# Minibinder variants against a Rhodobacterales NUDIX hydrolase

The target was a NUDIX hydrolase from Rhodobacterales, possibly a single domain of a larger protein. The site lay across several of its beta strands and the neighbouring loops and helices.

Target sequence: MIQLPLRISKRHQRLARTQFAALPWRMAGDGLEICLVTSRGRGRWILPKGWPMDGVTPAQAATIEAREEAGLLGQPEDRCLGLWSYVKSGAPHVAMVFPLRVDRVLDDWPERGQRRRKWFSPARAAAKLDAPDLHRMLLGFEPMPQMPEPAAHPAAS

The starting design, a three-helix minibinder of 75 residues: ESEEEKKAQIAALEALIEQLKNPEADTSHVEAPEAVKEYYDDLIVFAGYITNDPEKQKQDLIENLEDALKLVKKA

Modelled complex:
């Protein structure tokens, strides 16, 4: 399903219970890796996520937050992997989760001093997240057809 | 006051889960209590973004509501 930019009033944005999250992935020497960040409050491992943005698609909003929170740049996908429920400010919220193929990892980024960032295997990422819905998404995740091909070495990354 | 909101959220989530677990339930006619209305309305929209299968949509809603219920109780 192709996404369209959202049209959101400022009042609606302040009342929304929705966020958009990125599932940042890359192929490294040891295979598929997933990037997680810590939350600002309790320091729990989570996906990068943020609020809806007027004039921006859901996947684009998730990608912007991945840069802000984790210093990750890459290619988003419009396909949604699933819904992630959590509590924020005493109320239930939901995030749509979109894959993000990471092409570049920044050494300096807006929230570097506020959040930890780390790459994990999918199994270890699932264990850190302590969220059944995210666990299901990680176990079923297939980053195809964007997987690196065996033809040329990706040494320039 | 926040305890009163928490109780209202728990009751609302439990009622939604019970309604949706009814095999004859039609998600288009389930109305969420005010305590969780914006959350539920968003879940409905997003379940439709994931799949076109109405039974899968309903299953996804129930699973997310159950997850939210556990989290609200802990909060």
């Amino acid at each position: 399903m192709i996404q369209l930019p959202l049209r959101i009033s400022k009042r609606h944005q302040r009342l929304a219970r929705t966020q958009f999250a990125a599932l940042p992935w890359r192929m490294a020497g040891d295979g598929l890796e997933i990037c997680l960040v810590t939350s600002r409050g309790r320091g729990r491992w989570i996906l990068p996520k943020g609020w809806p943005m007027d004039g921006v698609t859901p996947a684009q909003a998730a990608t912007i937050e991945a840069r802000e929170e984790a210093g990750l740049l890459g290619q988003p996908e419009d396909r949604c992997l699933g819904l992630w429920s959590y509590v924020k400010s005493g109320a239930p919220h939901v995030a749509m989760v979109f894959p993000l193929r990471v092409d570049r990892v920044l050494d300096d980024w807006p929230e570097r001093g506020q959040r930890r960032r780390k790459w994990f295997s999918p199994a270890r990422a699932a264990a850190k997240l302590d969220a059944p819905d995210l666990h299901r998404m990680l176990l079923g995740f297939e980053p195809m057809p964007q997987m690196p091909e065996p033809a040329a070495h990706p040494a320039a990354s | 006051e926040s305890e009163e909101e928490k109780k209202a959220q728990i009751a609302a989530l439990e009622a939604l889960i019970e309604q949706l677990k009814n095999p004859e339930a039609d998600t288009s006619h389930v109305e969420a209590p005010e305590a969780v209305k914006e959350y539920y309305d968003d879940l409905i929209v997003f379940a439709g973004y994931i799949t076109n299968d109405p039974e899968k949509q309903k299953q996804d809603l129930i699973e997310n509501l159950e997850d939210a219920l556990k989290l609200v109780k802990k909060a």

All structures and outcomes here were computed, so the rankings reflect predicted interface quality rather than measured affinity. Each variant was built on the best design so far, the incumbent, and compared with it.

## Binder positions facing target P92

V36Y scored below the starting design. The valine, in a binder loop, had only grazed target P92, and the tyrosine variant could not be placed with confidence. A ring may have been too bulky here, though so slight a contact explains little.

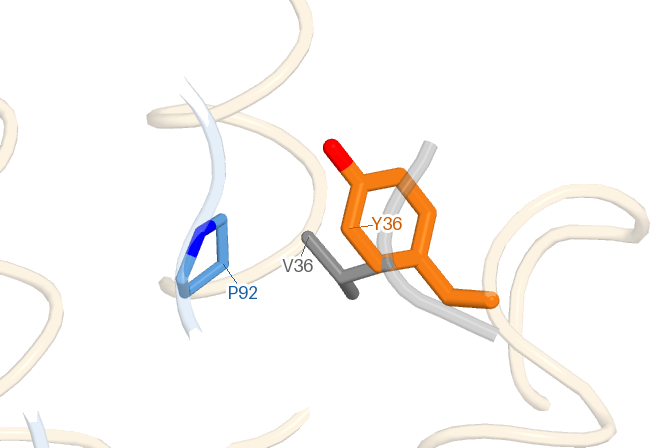
V36Y laid onto the earlier design's pose near target P92, with the old side chain gray, the new one orange and target residues blue. Each close-up shows one of several predicted models, with close polar atoms joined by dashes; some don't hold up in repeat predictions, and the text doesn't count them.

Y39I, in helix 2, had a large negative predicted effect. The tyrosine had rested against target R17, P92, H93 and V94 and hydrogen bonded to target S85. With isoleucine, no reliable binding mode emerged. The shorter, branched side chain probably could neither cover that surface nor supply the polar contact.

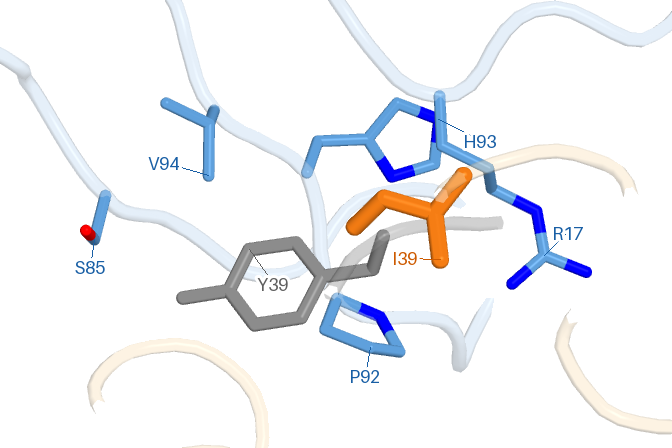
Y39I with target R17, S85, P92, H93 and V94.

V72W made the design less likely to bind, by the model. This helix 3 valine had sat against target P92, and the tryptophan variant's placement was uncertain. The space may suit a small hydrophobic group better than an indole. The starting design remained the incumbent.

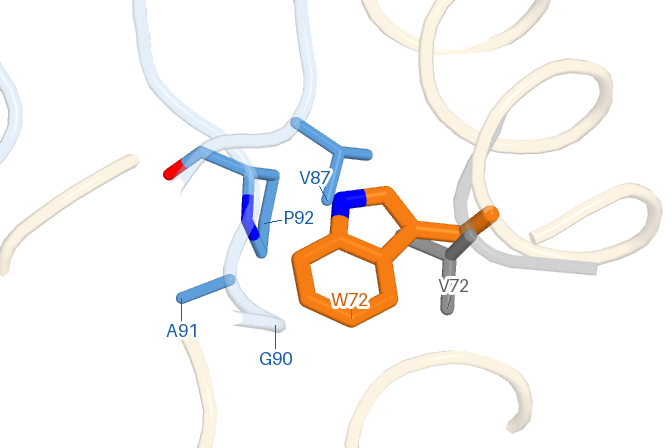
V72W laid onto the earlier design's pose, with target V87, G90, A91 and P92.

## The polar face of helix 3

D67S scored far above the starting design and became the incumbent. The aspartate had held its negative charge close to target D133. Serine instead hydrogen bonded to that residue and touched target P132, while binder Y39 gained packing against target S85. Exchanging repulsion for a hydrogen bond is the likeliest explanation.

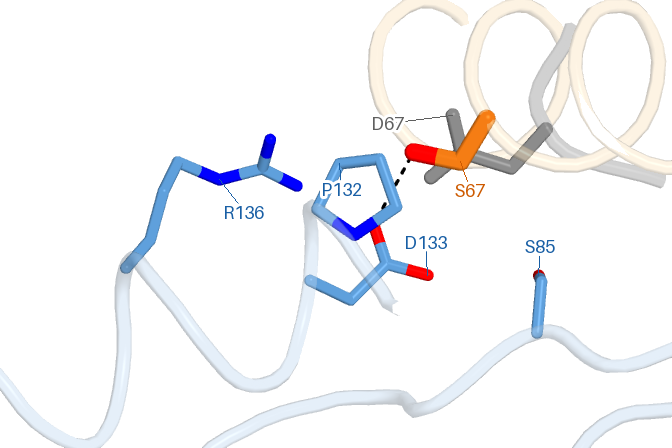
D67S with target S85, P132, D133 and R136.

With N64K, predicted affinity was much lower. The asparagine had lain against target L83 and hydrogen bonded to target S85. Lysine kept the packing and added a hydrogen bond to the backbone of target L83 and a salt bridge to target D133, but gave up the serine bond. Helix 2 contacts shifted too: despite some gains, binder Y39 lost its hold on target S85, and binder E38 lost a salt bridge to target R17. The new interactions apparently could not repay the disruption.

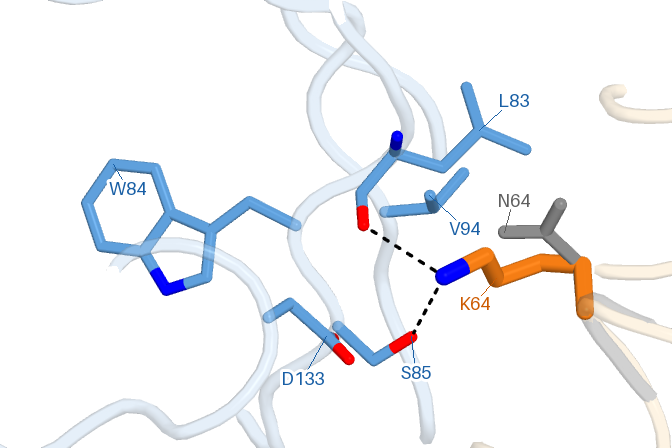
N64K with target L83, W84, S85, V94 and D133, the old binder laid onto the new pose.

## The N-terminus and helix 2

E1M scored level with the incumbent and was not kept. Methionine settled against target G90, which the glutamate had scarcely reached, but a contact from a presumably mobile chain end seemed to count for little.

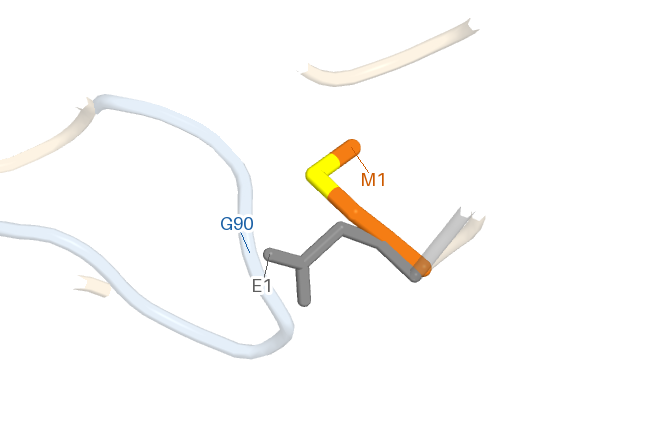
E1M beside target G90.

Together, Y39V and D42V made binding far less likely, by the model. Binder Y39 had contacted target S85 and P92 through V94, and binder D42 had hydrogen bonded to target T18. Valine side chains cannot form hydrogen bonds, and no convincing complex was predicted. The cost of D42V itself could not be separated from that of losing the tyrosine.

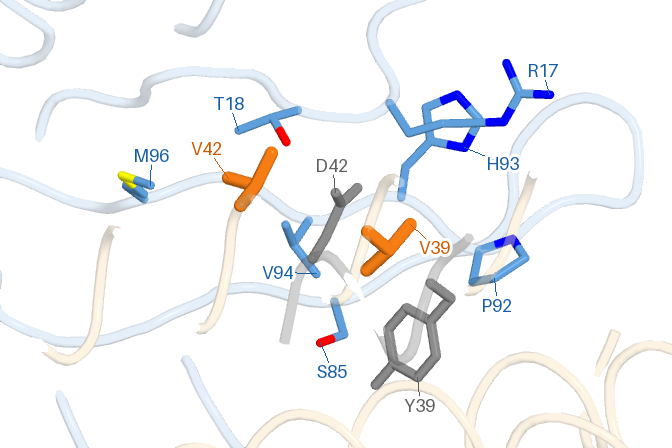
Y39V and D42V with target R17, T18, S85, P92, H93, V94 and M96.

The predicted effect of A47K with Y49I was negative. The alanine had brushed target L83, whereas lysine found no lasting partner. At position 49, the tyrosine's contact with target M96 gave way to an isoleucine contact with target P58. Binder D42 gained a hydrogen bond to the backbone of target R17, but binder Y39 lost its packing against target S85, and binder K74 its salt bridge to target D130. Either substitution could have been responsible.

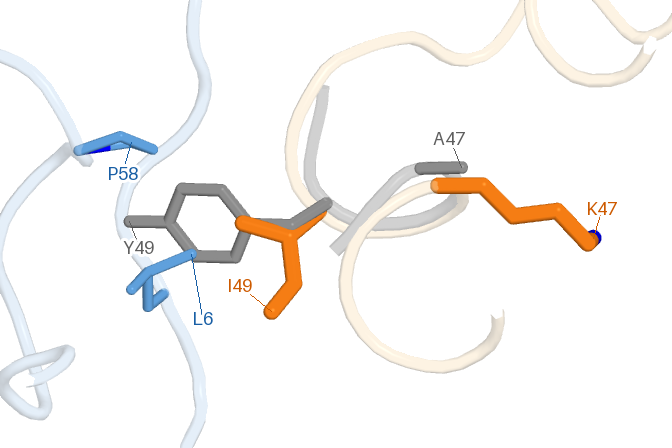
Y49I and A47K with target L6 and P58, the old binder laid onto the new pose.

## Helix 3 opposite target S85 and R136

N64H scored far below the incumbent. Histidine still lay against target L83 but lacked the hydrogen bond to target S85, and binder L43 lost contact with target V94. Both replacements at position 64 were larger than asparagine and both forfeited that bond, suggesting that its short amide had the reach and geometry the site needed.

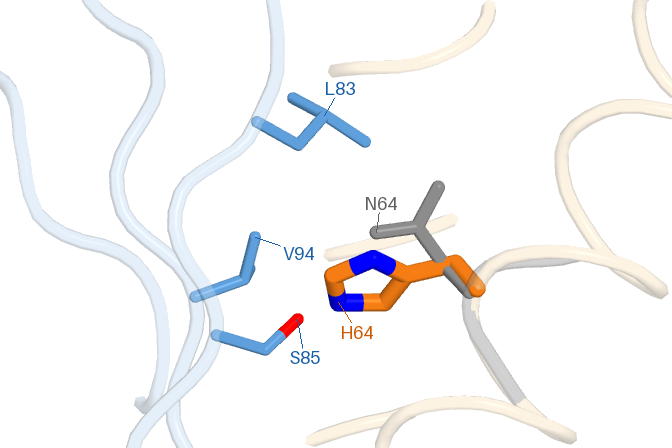
N64H with target L83, S85 and V94, the old binder laid onto the new pose.

Predicted affinity was higher with E63S and K74R, and both joined D67S in the incumbent. At position 63, packing and a salt bridge with target R136 became a hydrogen bond to the same residue. At position 74, arginine preserved the lysine's salt bridge to target D130. Removing another negative charge near target D133 may have helped, but this variant alone could not apportion the gain.

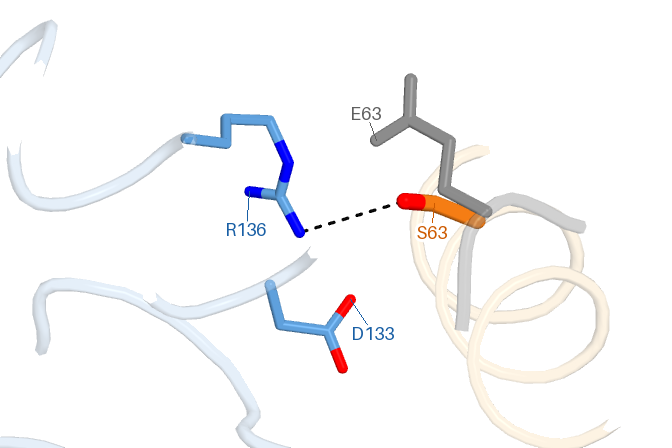
E63S with target D133 and R136.

## The target's strands and flanking loops

Y39L combined with R74Y had a strongly negative predicted effect. The pair removed both the tyrosine spanning target S85 and P92 through V94 and the arginine paired with target D130, and the model could not settle on a docked arrangement. The result fitted the earlier losses at position 39, although neither substitution was isolated.

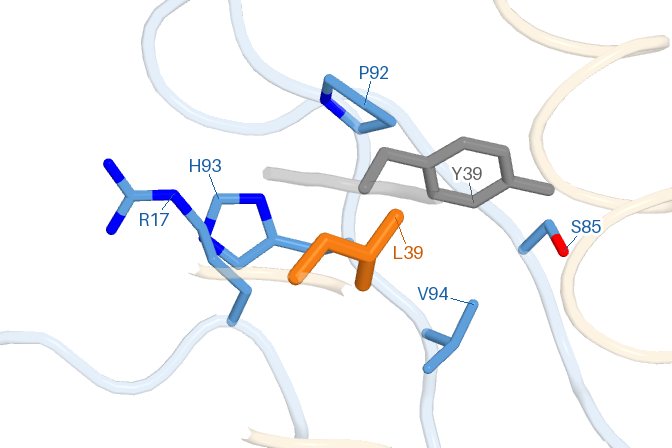
Y39L with target R17, S85, P92, H93 and V94.

E1M, tried on the newer incumbent, left predicted affinity essentially unchanged. Glancing contacts with target S89 and G90 gave way to firmer packing on the glycine, again without evident benefit, and the glutamate stayed.

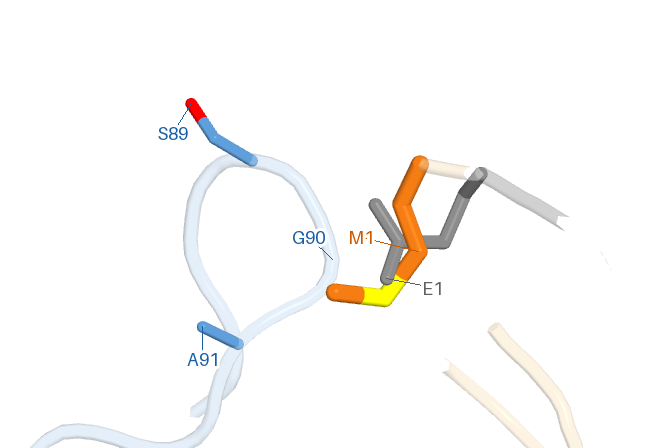
E1M with target S89, G90 and A91.

Y39R was far less likely to bind than the incumbent, by the model. Arginine is long and can donate hydrogen bonds, yet it yielded no trustworthy pose. Its flexible chain probably could not reproduce the ring's fit against target P92 through V94, and its charge may have been unwelcome beside target R17.

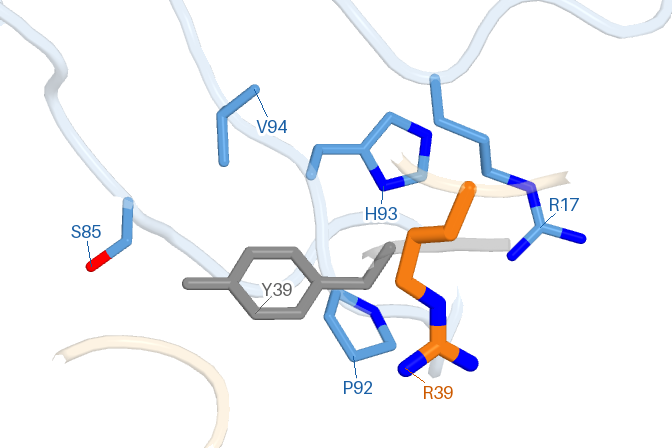
Y39R with target R17, S85, P92, H93 and V94.

F46L, in helix 2, scored above the incumbent and was carried forward. Leucine kept the phenylalanine's contacts with target T18, L83, V94 and M96, losing target F20. Binder Y39 gained contact with target R17. Binder D42 exchanged its salbridge to that arginine for packing on target L15 and a hydrogen bond to the backbone of target A16. The smaller side chain may have let helix 2 sit more snugly against this loop.

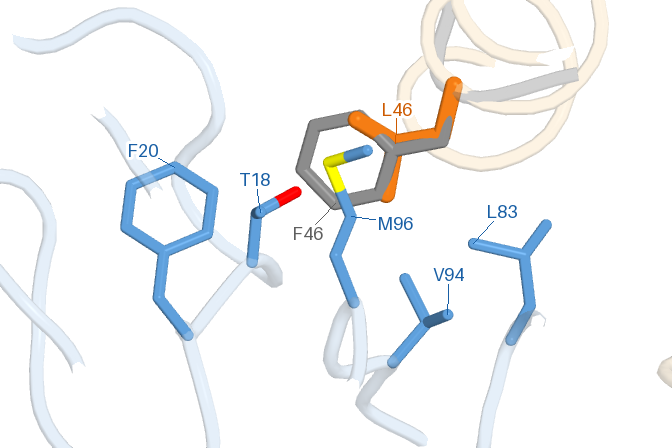
F46L with target T18, F20, L83, V94 and M96.

L43R lowered predicted affinity sharply. The leucine had met target V94 from the same helical face as binder Y39 and L46, and the arginine variant had no dependable placement. Burying a long, charged side chain in this hydrophobic patch was probably too costly.

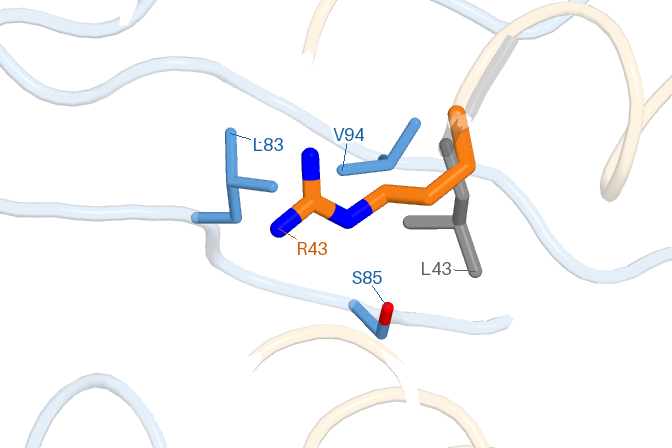
L43R laid onto the earlier design's pose, with target L83, S85 and V94.

## The rim at target D130

R74N had a neutral predicted effect and was not adopted. Asparagine lost the salt bridge to target D130 and made no persistent contact in its place. The bridge therefore seemed to contribute little, as is common for ion pairs exposed to water.

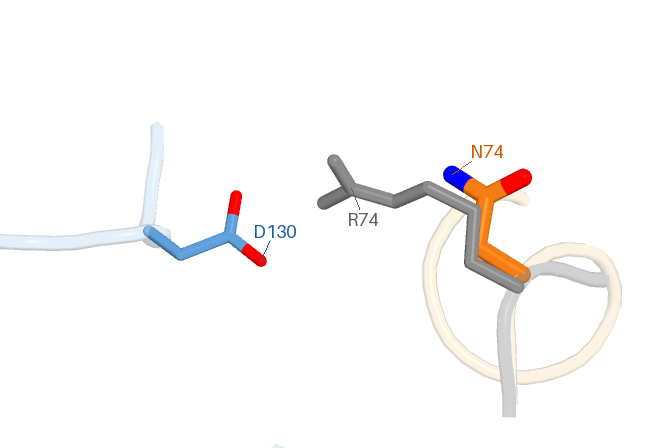
R74N beside target D130.

R74K scored about the same as the incumbent, which kept its arginine. Lysine formed the same salt bridge to target D130. Since undoing K74R made no clear difference, the earlier paired gain most likely came from E63S.

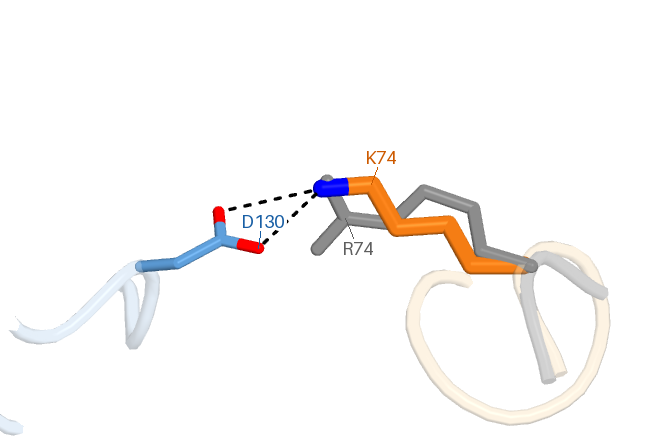
R74K beside target D130.

## The whole interface

The best design carried F46L, E63S, D67S and K74R. It scored far above the start, and its interface was predicted with confidence.

Its sequence: ESEEEKKAQIAALEALIEQLKNPEADTSHVEAPEAVKEYYDDLIVLAGYITNDPEKQKQDLISNLESALKLVKRA

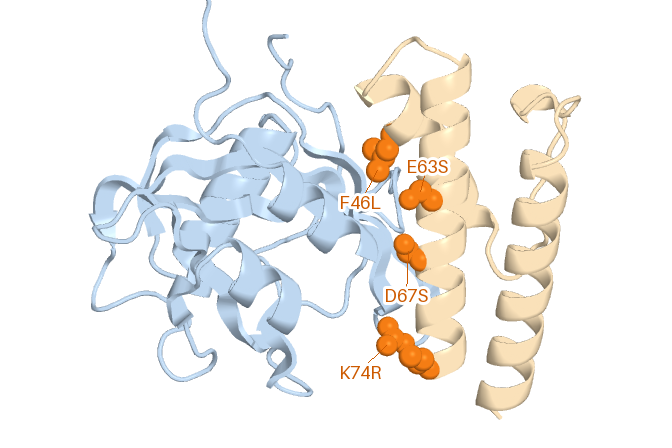
The final complex, with the target pale blue, the binder pale orange and side chains that differ from the start as orange spheres.

The predictions favored a hydrophobic face on helix 2, with binder Y39, L43 and L46 lying across the target's strands around V94. Every variant lacking Y39 scored far below its incumbent, pointing to a need for its ring and hydrogen bond, though no other aromatic was tried. Leucine was preferred to arginine at position 43 and to phenylalanine at position 46. Binder D42 and Y49 also contacted the target but were never varied alone.

On helix 3, the predictions favored short, neutral, polar side chains: binder N64 for target S85, binder S67 for target D133 and probably binder S63 for target R136. Binder positions 1 and 74 tolerated the single substitutions tried. By the model, the things to avoid were an acidic side chain beside target D133, a positive charge in the hydrophobic patch, bulky aromatics at binder positions 36 and 72, and substitutions that sacrificed a hydrogen bond to target S85.